The chemical problem at this site, on an HNH endonuclease from Streptomycetaceae (possibly one domain of it), is to cover exposed leucines and tryptophans while accommodating the charged and polar groups beside them. The binder is a nanobody, numbered sequentially along its chain. Every structure and binding effect here comes from computational prediction, not from a laboratory test.

Target: MKRPGNVLTAVLAAHGGRCACHGACGKTHTGDDERCNATHSAKNKPLLAAPQTPHASEVQNAAAPLAELRPWCWACWRDALAAERARVSEQRSQELADMQIDLFDIGTDTAA

Starting nanobody: EVQLVESGGGLVQAGGSLRLSCVASGITLRYNIVAWYRQPPGNERDWVATITPRSTDYADSVKGRFTVSRDNAKNTLYLQMNSLEPEDTATYYCWDVDNDIWGQGTLVTVSS

In silico complex, binder last:
Amino acid sequence: MKRPGNVLTAVLAAHGGRCACHGACGKTHTGDDERCNATHSAKNKPLLAAPQTPHASEVQNAAAPLAELRPWCWACWRDALAAERARVSEQRSQELADMQIDLFDIGTDTAA
Amino acid sequence: EVQLVESGGGLVQAGGSLRLSCVASGITLRYNIVAWYRQPPGNERDWVATITPRSTDYADSVKGRFTVSRDNAKNTLYLQMNSLEPEDTATYYCWDVDNDIWGQGTLVTVSS
């Protein structure tokens, strides 16, 4: 029995054979609608079916519903995922820094 | 430490079979996009197959002969190669696309 259908095939049918990245990878794309020009090639450079918005969590990316999936070239997906993971890490670091500032302000009595 | 280690390469006669392994440590492959690539002697790396949490895709040149599978308990990917031809001679690499990590490769030589 053949393995059931191809998530990638469904995504390509719904969204076309062009990478869906509009710059989440950190690059400025100069293609039509400021979108990556990479196209699906089943022989050499296949696109990936992956979430339109990368999640820092690998489990969330794996669980993304079919409707959220878009075609990605490998370079854009890799870089967009790395950028989202870096953003989440930096946000956590900034939140910790803000807490330290708040504790400093509390400790330096600001009577009028 | 994050690593991918390929094994299972060797010398095989045309028409034969081999199974390659890619063992991950420091990361969990189950939820990631992972690819097999190969580099024939003196040539560029060619895509062989991709496995995602929900699908597998194959290059036209190996479709029907090669099968990717996963053992999540062992954090290991396999590439079953059947009906090998001399043009399948190459160093085979696994690549975790999400983390941009390559293994060191395992050499497959197919003799006529």

Mutations are always in the binder, and the parent is the best design so far.

## Variant 1

Proline 53 to alanine (CDR2) comes with valine 97 to histidine and aspartate 100 to lysine (CDR3). The old residues touch target Ala62, Trp74 and Arg78 respectively, the last through a salt bridge. Computed binding is far weaker. No reliable pose emerges. Lysine may repel Arg78, but its effect is not isolated.

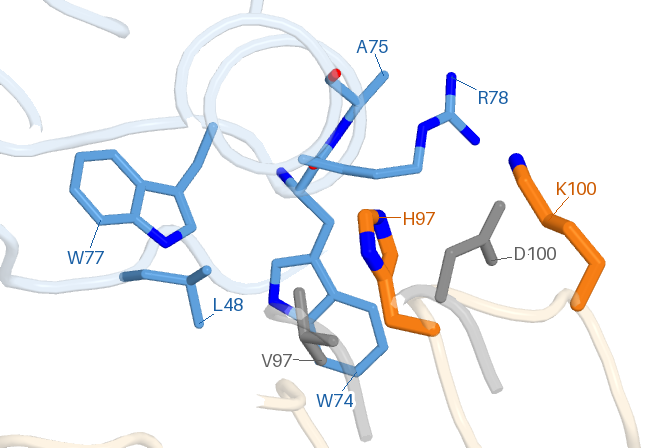
Valine 97 to histidine and aspartate 100 to lysine near target Trp74 and Arg78, with old side chains gray, new ones orange and target residues blue. Only one of the repeated predictions is pictured each time, with dashes for its possible hydrogen bonds; the text counts only contacts that most of the models share.

## Variant 2

Tyrosine 31 to threonine and asparagine 32 to lysine (CDR1) accompany threonine 50 to tryptophan (CDR2). Tyr31 rests against target Glu58, Val59 and Ala62, while Asn32 grazes Glu58 and Thr50 grazes Trp74. Predicted affinity comes out behind the parent's. The pose is uncertain, so contacts cannot explain why.

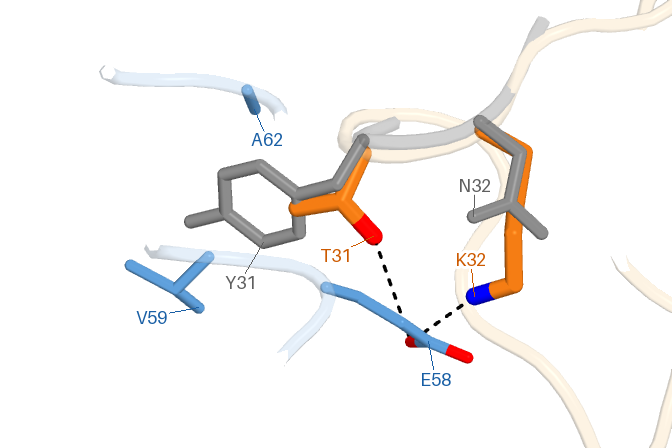
Tyrosine 31 to threonine and asparagine 32 to lysine beside target Glu58, Val59 and Ala62.

## Variant 3

Aspartate 98 to leucine replaces a CDR3 residue that hydrogen-bonds to target Trp77 and touches Leu81. Predicted affinity goes up, making this the new parent. Leucine keeps the Leu81 contact, and a nonpolar side chain probably suits that neighbor better than a charge does. The backbone of binder Val97 gains a hydrogen bond to target Arg78, while binder Asn99 loses one to Arg85.

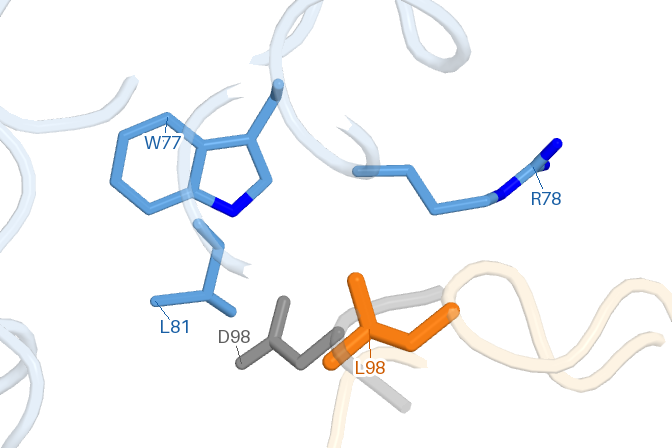
Aspartate 98 to leucine among target Trp77, Arg78 and Leu81.

## Variant 4

Leucine 98 to phenylalanine enlarges the side chain against target Leu81. This is expected to weaken the complex. The ring reaches both Leu81 and Trp77, but binder Val97 loses its backbone hydrogen bond to Arg78, suggesting that the bulk displaces the loop.

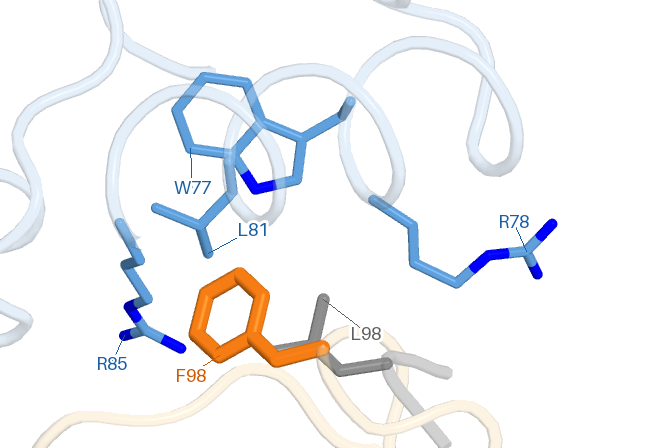
Leucine 98 to phenylalanine near target Trp77, Arg78 and Leu81.

## Variant 5

Tryptophan 95 to phenylalanine shrinks a CDR3 ring lying against target Trp74. The modelled consequence for binding is essentially no difference, and the parent stays. Phenylalanine still meets Trp74, now joined by binder Tyr37, so the smaller ring seems sufficient.

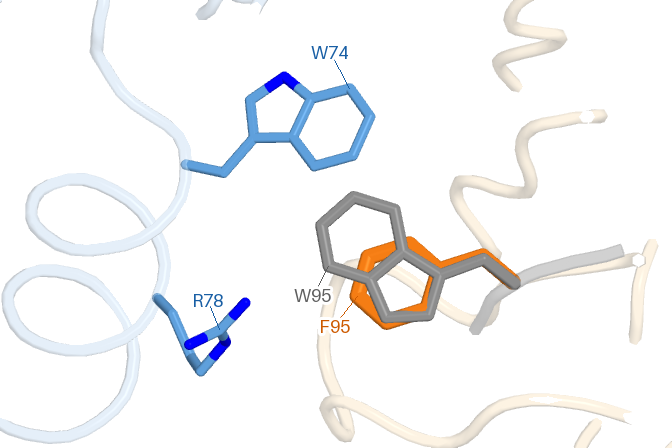
Tryptophan 95 to phenylalanine beside target Trp74.

## Variant 6

Aspartate 57 to tryptophan replaces a CDR2 residue that hydrogen-bonds to the backbone of target Val7 and Leu8 and leans on Leu8. This is likely a far poorer binder than the parent. No dependable pose is found. A carboxylate suits exposed backbone NH groups at the start of a helix, and a bulky indole presumably cannot take over that role.

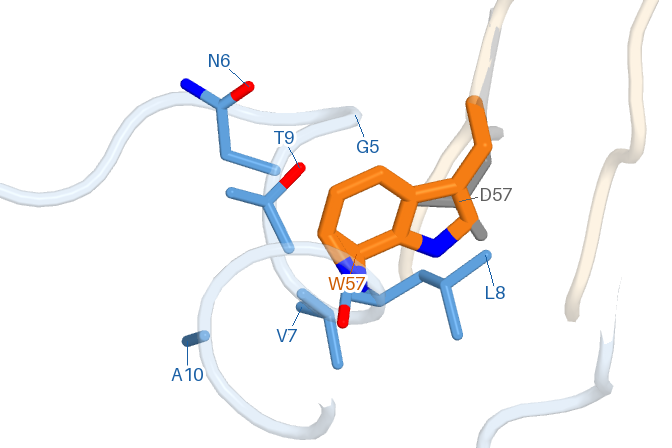
Aspartate 57 to tryptophan beside target Asn6, Val7 and Leu8.

## Variant 7

Aspartate 57 to asparagine is paired with leucine 98 to proline. The old residues hold the target's Val7 and Leu8 backbone and touch Leu81, respectively. Computed binding is much weaker. The model cannot place the binder confidently. Asparagine may accept those hydrogen bonds less well, and proline may distort CDR3.

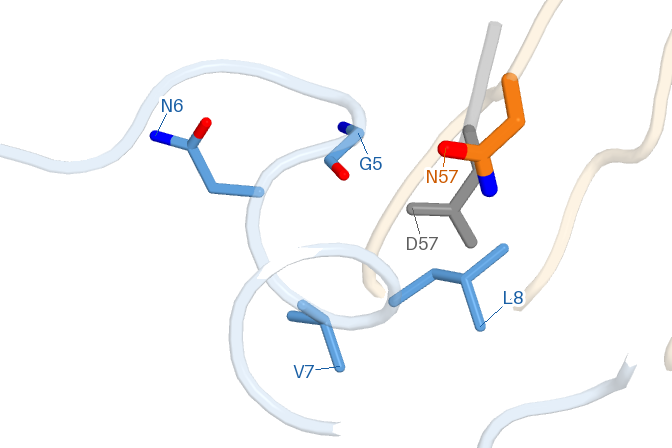
Aspartate 57 to asparagine near target Val7 and Leu8.

## Variant 8

Asparagine 32 to aspartate, leucine 98 to aspartate and aspartate 100 to glutamate come together. Asn32 has no consistent target contact, Leu98 touches Leu81, and Asp100 lies against Arg78. Predicted affinity falls far behind the parent's. The pose is unresolved. Undoing variant 3 probably contributes, though the other mutations may too.

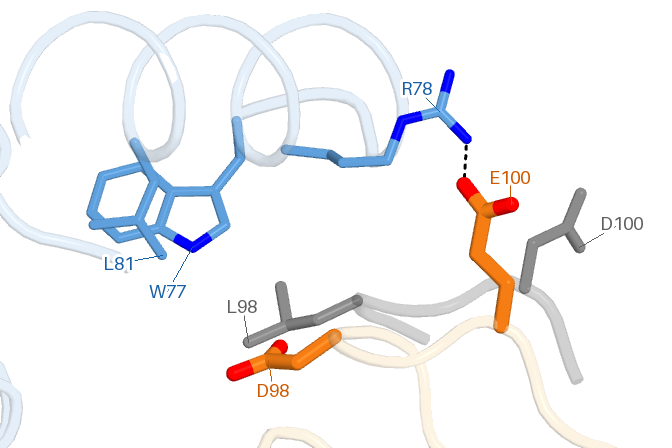
Leucine 98 to aspartate and aspartate 100 to glutamate near target Arg78 and Leu81.

## Variant 9

Tyrosine 31 to tryptophan accompanies aspartate 57 to asparagine. Tyr31 touches target Glu58 and Val59, and Asp57 binds the Val7 and Leu8 backbone. Predicted affinity goes down sharply. No trustworthy pose results. Every replacement of Asp57 so far goes with a large loss, which points to its carboxylate, although asparagine is not tested alone.

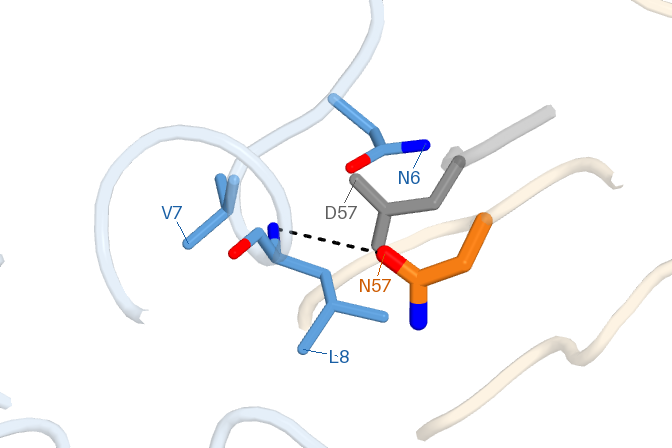
Aspartate 57 to asparagine against target Asn6, Val7 and Leu8.

## Variant 10

The mutations are tyrosine 31 to phenylalanine, arginine 54 to proline (CDR2) and leucine 98 to proline. Tyr31 meets target Glu58 and Val59, and Leu98 meets Leu81. Arg54 touches Ala62 and Leu69 and hydrogen-bonds to the Ala62 backbone. The set is expected to weaken the complex greatly. Placement is uncertain, and either proline might bend its loop unfavorably.

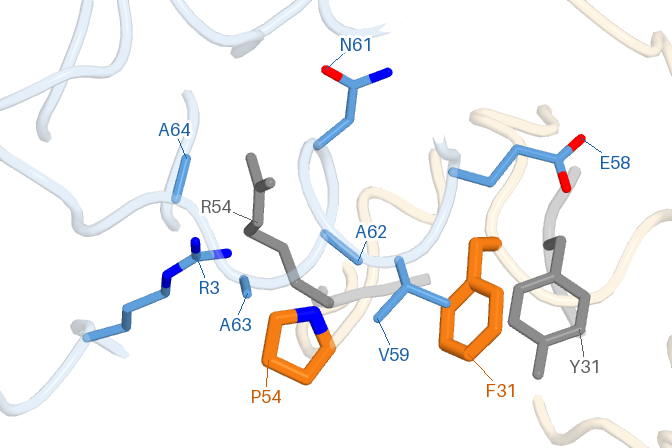
Arginine 54 to proline and tyrosine 31 to phenylalanine near target Glu58, Val59 and Ala62.

## Variant 11

Arginine 54 to isoleucine comes with valine 97 to threonine. Arg54 engages target Ala62 and Leu69, while Val97 touches Trp74 and bonds to Arg78 through its backbone. The modelled consequence is a large loss of binding. No convincing pose appears. Isoleucine may fit poorly, or threonine's hydroxyl may be unwelcome against Trp74.

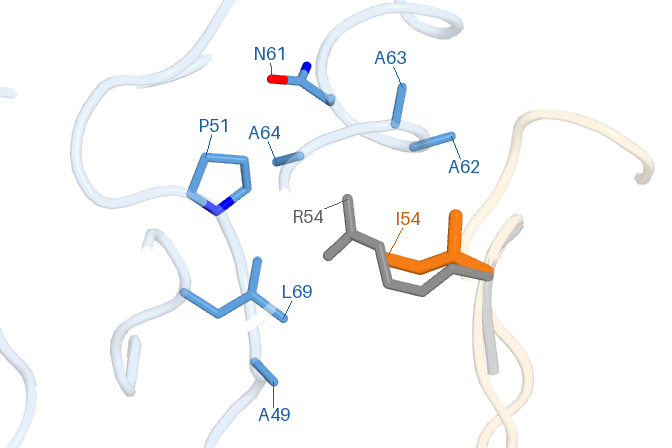
Arginine 54 to isoleucine, laid onto the parent's pose, near target Pro51, Ala62 and Leu69.

## Variant 12

Tyrosine 31 to alanine joins tryptophan 95 to phenylalanine. Tyr31 lies against target Glu58 and Val59, and Trp95 against Trp74. This is likely a better binder, and it becomes the parent. Ala31 touches only Glu58, while binder Ala35 and Tyr37 join Phe95 on Trp74. Since phenylalanine alone is neutral in variant 5, the gain probably needs the alanine, which may let the binder settle closer.

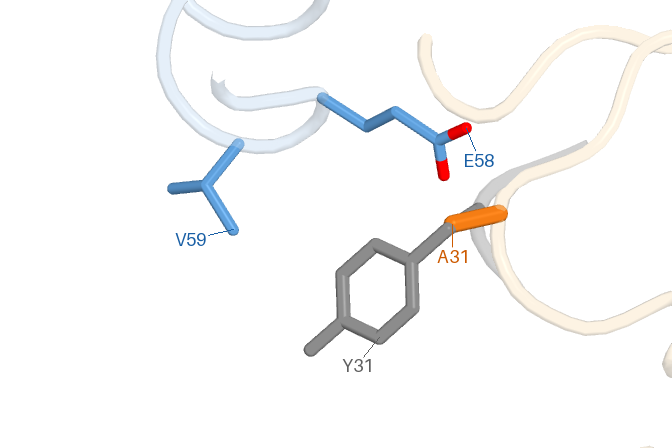
Tyrosine 31 to alanine beside target Glu58 and Val59.

## Variant 13

Threonine 52 to serine (CDR2), arginine 54 to methionine and valine 97 to proline are combined. Thr52 skims target Leu48. Arg54 touches Leu69 and hydrogen-bonds to the Ala62 and Ala64 backbone. Val97 contacts Trp74 and Arg78. Computed binding is tighter, and all three mutations carry forward.

Met54 lies across target Leu48, Ala50, Pro51, Asn61 and Trp77. Ser52 still skims Leu48, Pro97 keeps Trp74, and binder Leu98 shifts from Leu81 to Arg78. Flexible methionine plausibly suits this mostly nonpolar patch, but no mutation is isolated.

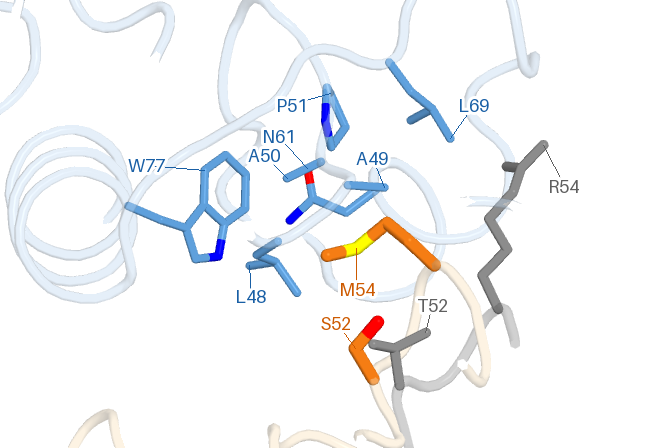
Arginine 54 to methionine and threonine 52 to serine near target Leu48, Pro51, Asn61 and Trp77.

## Variant 14

Isoleucine 33 to methionine (CDR1) comes with serine 52 to asparagine and proline 97 to alanine. Ile33 rests on target Leu48, Ser52 brushes it, and Pro97 meets Trp74. Predicted affinity comes out behind the parent's. These contacts persist and Met33 also reaches Trp77, but binder Met54 loses Leu48. The two methionines may compete for space.

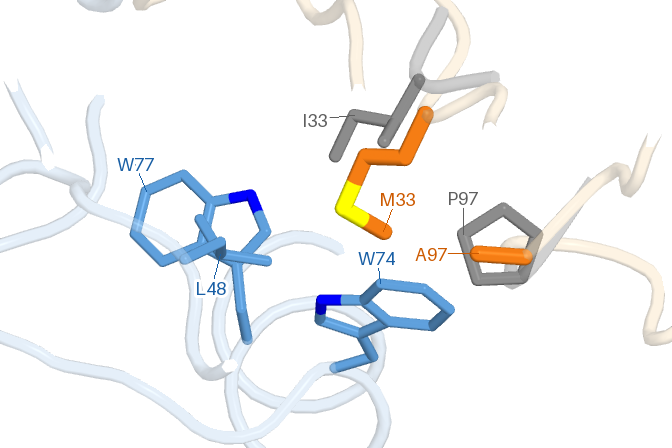
Isoleucine 33 to methionine and proline 97 to alanine near target Leu48, Trp74 and Trp77.

## Variant 15

Isoleucine 33 to valine trims the side chain on target Leu48. Predicted affinity holds steady, and the parent stays. Valine still reaches Leu48, so the extra carbon appears dispensable.

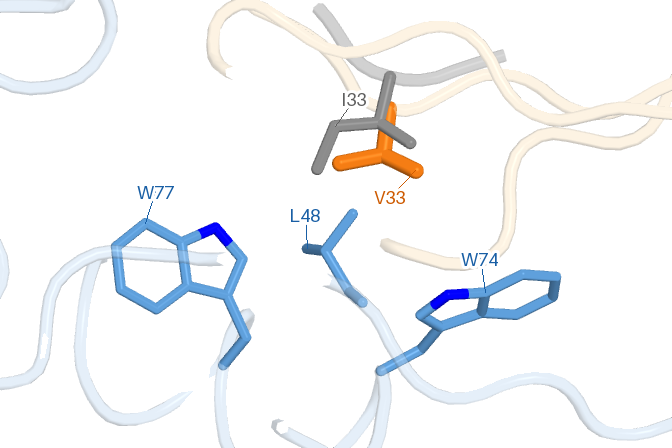
Isoleucine 33 to valine beside target Leu48.

## Variant 16

Proline 97 to isoleucine replaces a ring resting on target Trp74. This is expected to leave the complex about as strong, and proline is retained. Isoleucine makes the same contact, suggesting that nonpolar surface matters more here than rigidity.

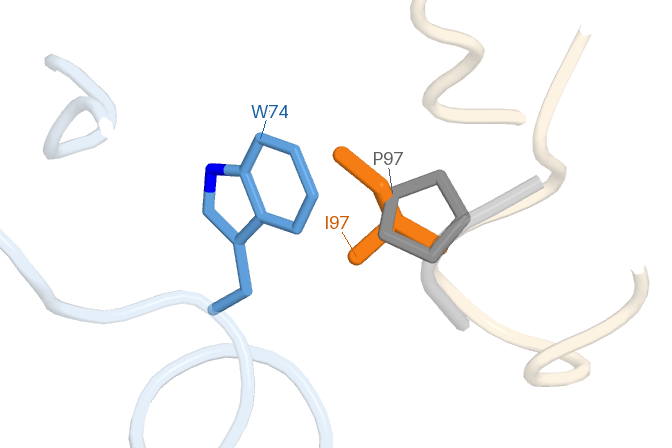
Proline 97 to isoleucine against target Trp74.

## Variant 17

Serine 52 to glycine accompanies methionine 54 to isoleucine. Ser52 brushes target Leu48, and Met54 spans Leu48, Ala50, Pro51, Asn61 and Trp77. The modelled consequence is a large loss of binding. Ile54 keeps Pro51 and Asn61 but trades the others for Ala62 and Leu69. Its shorter, branched shape may fit badly, consistent with variant 11, though glycine could also loosen the loop.

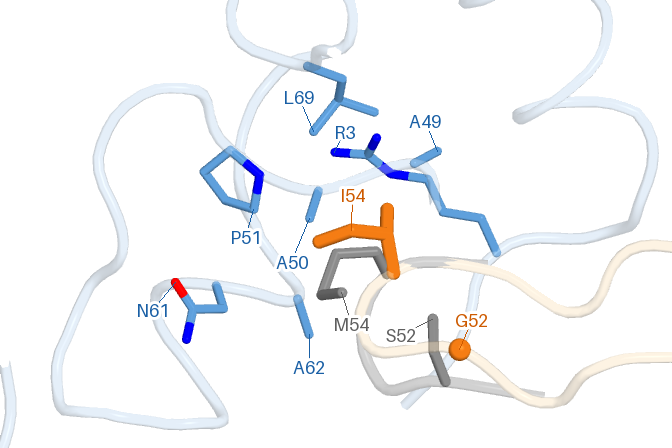
Methionine 54 to isoleucine and serine 52 to glycine near target Pro51, Asn61, Ala62 and Leu69.

## What the predictions favor

The best design is variant 13, predicted to bind far better than the start, with a confidently modelled interface. Its mutated positions are Ala31, Ser52, Met54, Phe95, Pro97 and Leu98.

Final nanobody: EVQLVESGGGLVQAGGSLRLSCVASGITLRANIVAWYRQPPGNERDWVATISPMSTDYADSVKGRFTVSRDNAKNTLYLQMNSLEPEDTATYYCFDPLNDIWGQGTLVTVSS

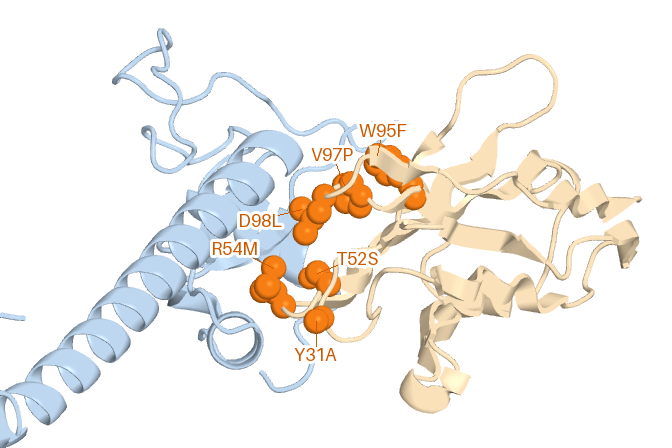
The final complex, with the target pale blue, the binder pale orange and side chains that differ from the start as orange spheres.

The predictions favor a nonpolar center with polar anchors around it. Binder position 54 appears to suit a long, flexible side chain such as methionine, reaching target Leu48, Pro51 and Trp77. Position 33 takes isoleucine or valine against Leu48, and position 97 takes proline or isoleucine against Trp74. Leucine is preferred to aspartate or phenylalanine at 98, and alanine is favored at 31, at least alongside Phe95.

Binder Asp57 is best kept for the target's Val7 and Leu8 backbone. The framework also contributes, though it is never varied: Asp46 forms a salt bridge with target Lys43, Tyr37 hydrogen-bonds to the Asn44 backbone, and Trp47 covers Ala42 and Pro46.

The predictions argue against replacing Asp57 and against bulk that adds contacts at the expense of a neighbor's. On evidence from combined mutations only, they also disfavor isoleucine at 54, polar residues at 97 and proline at 98.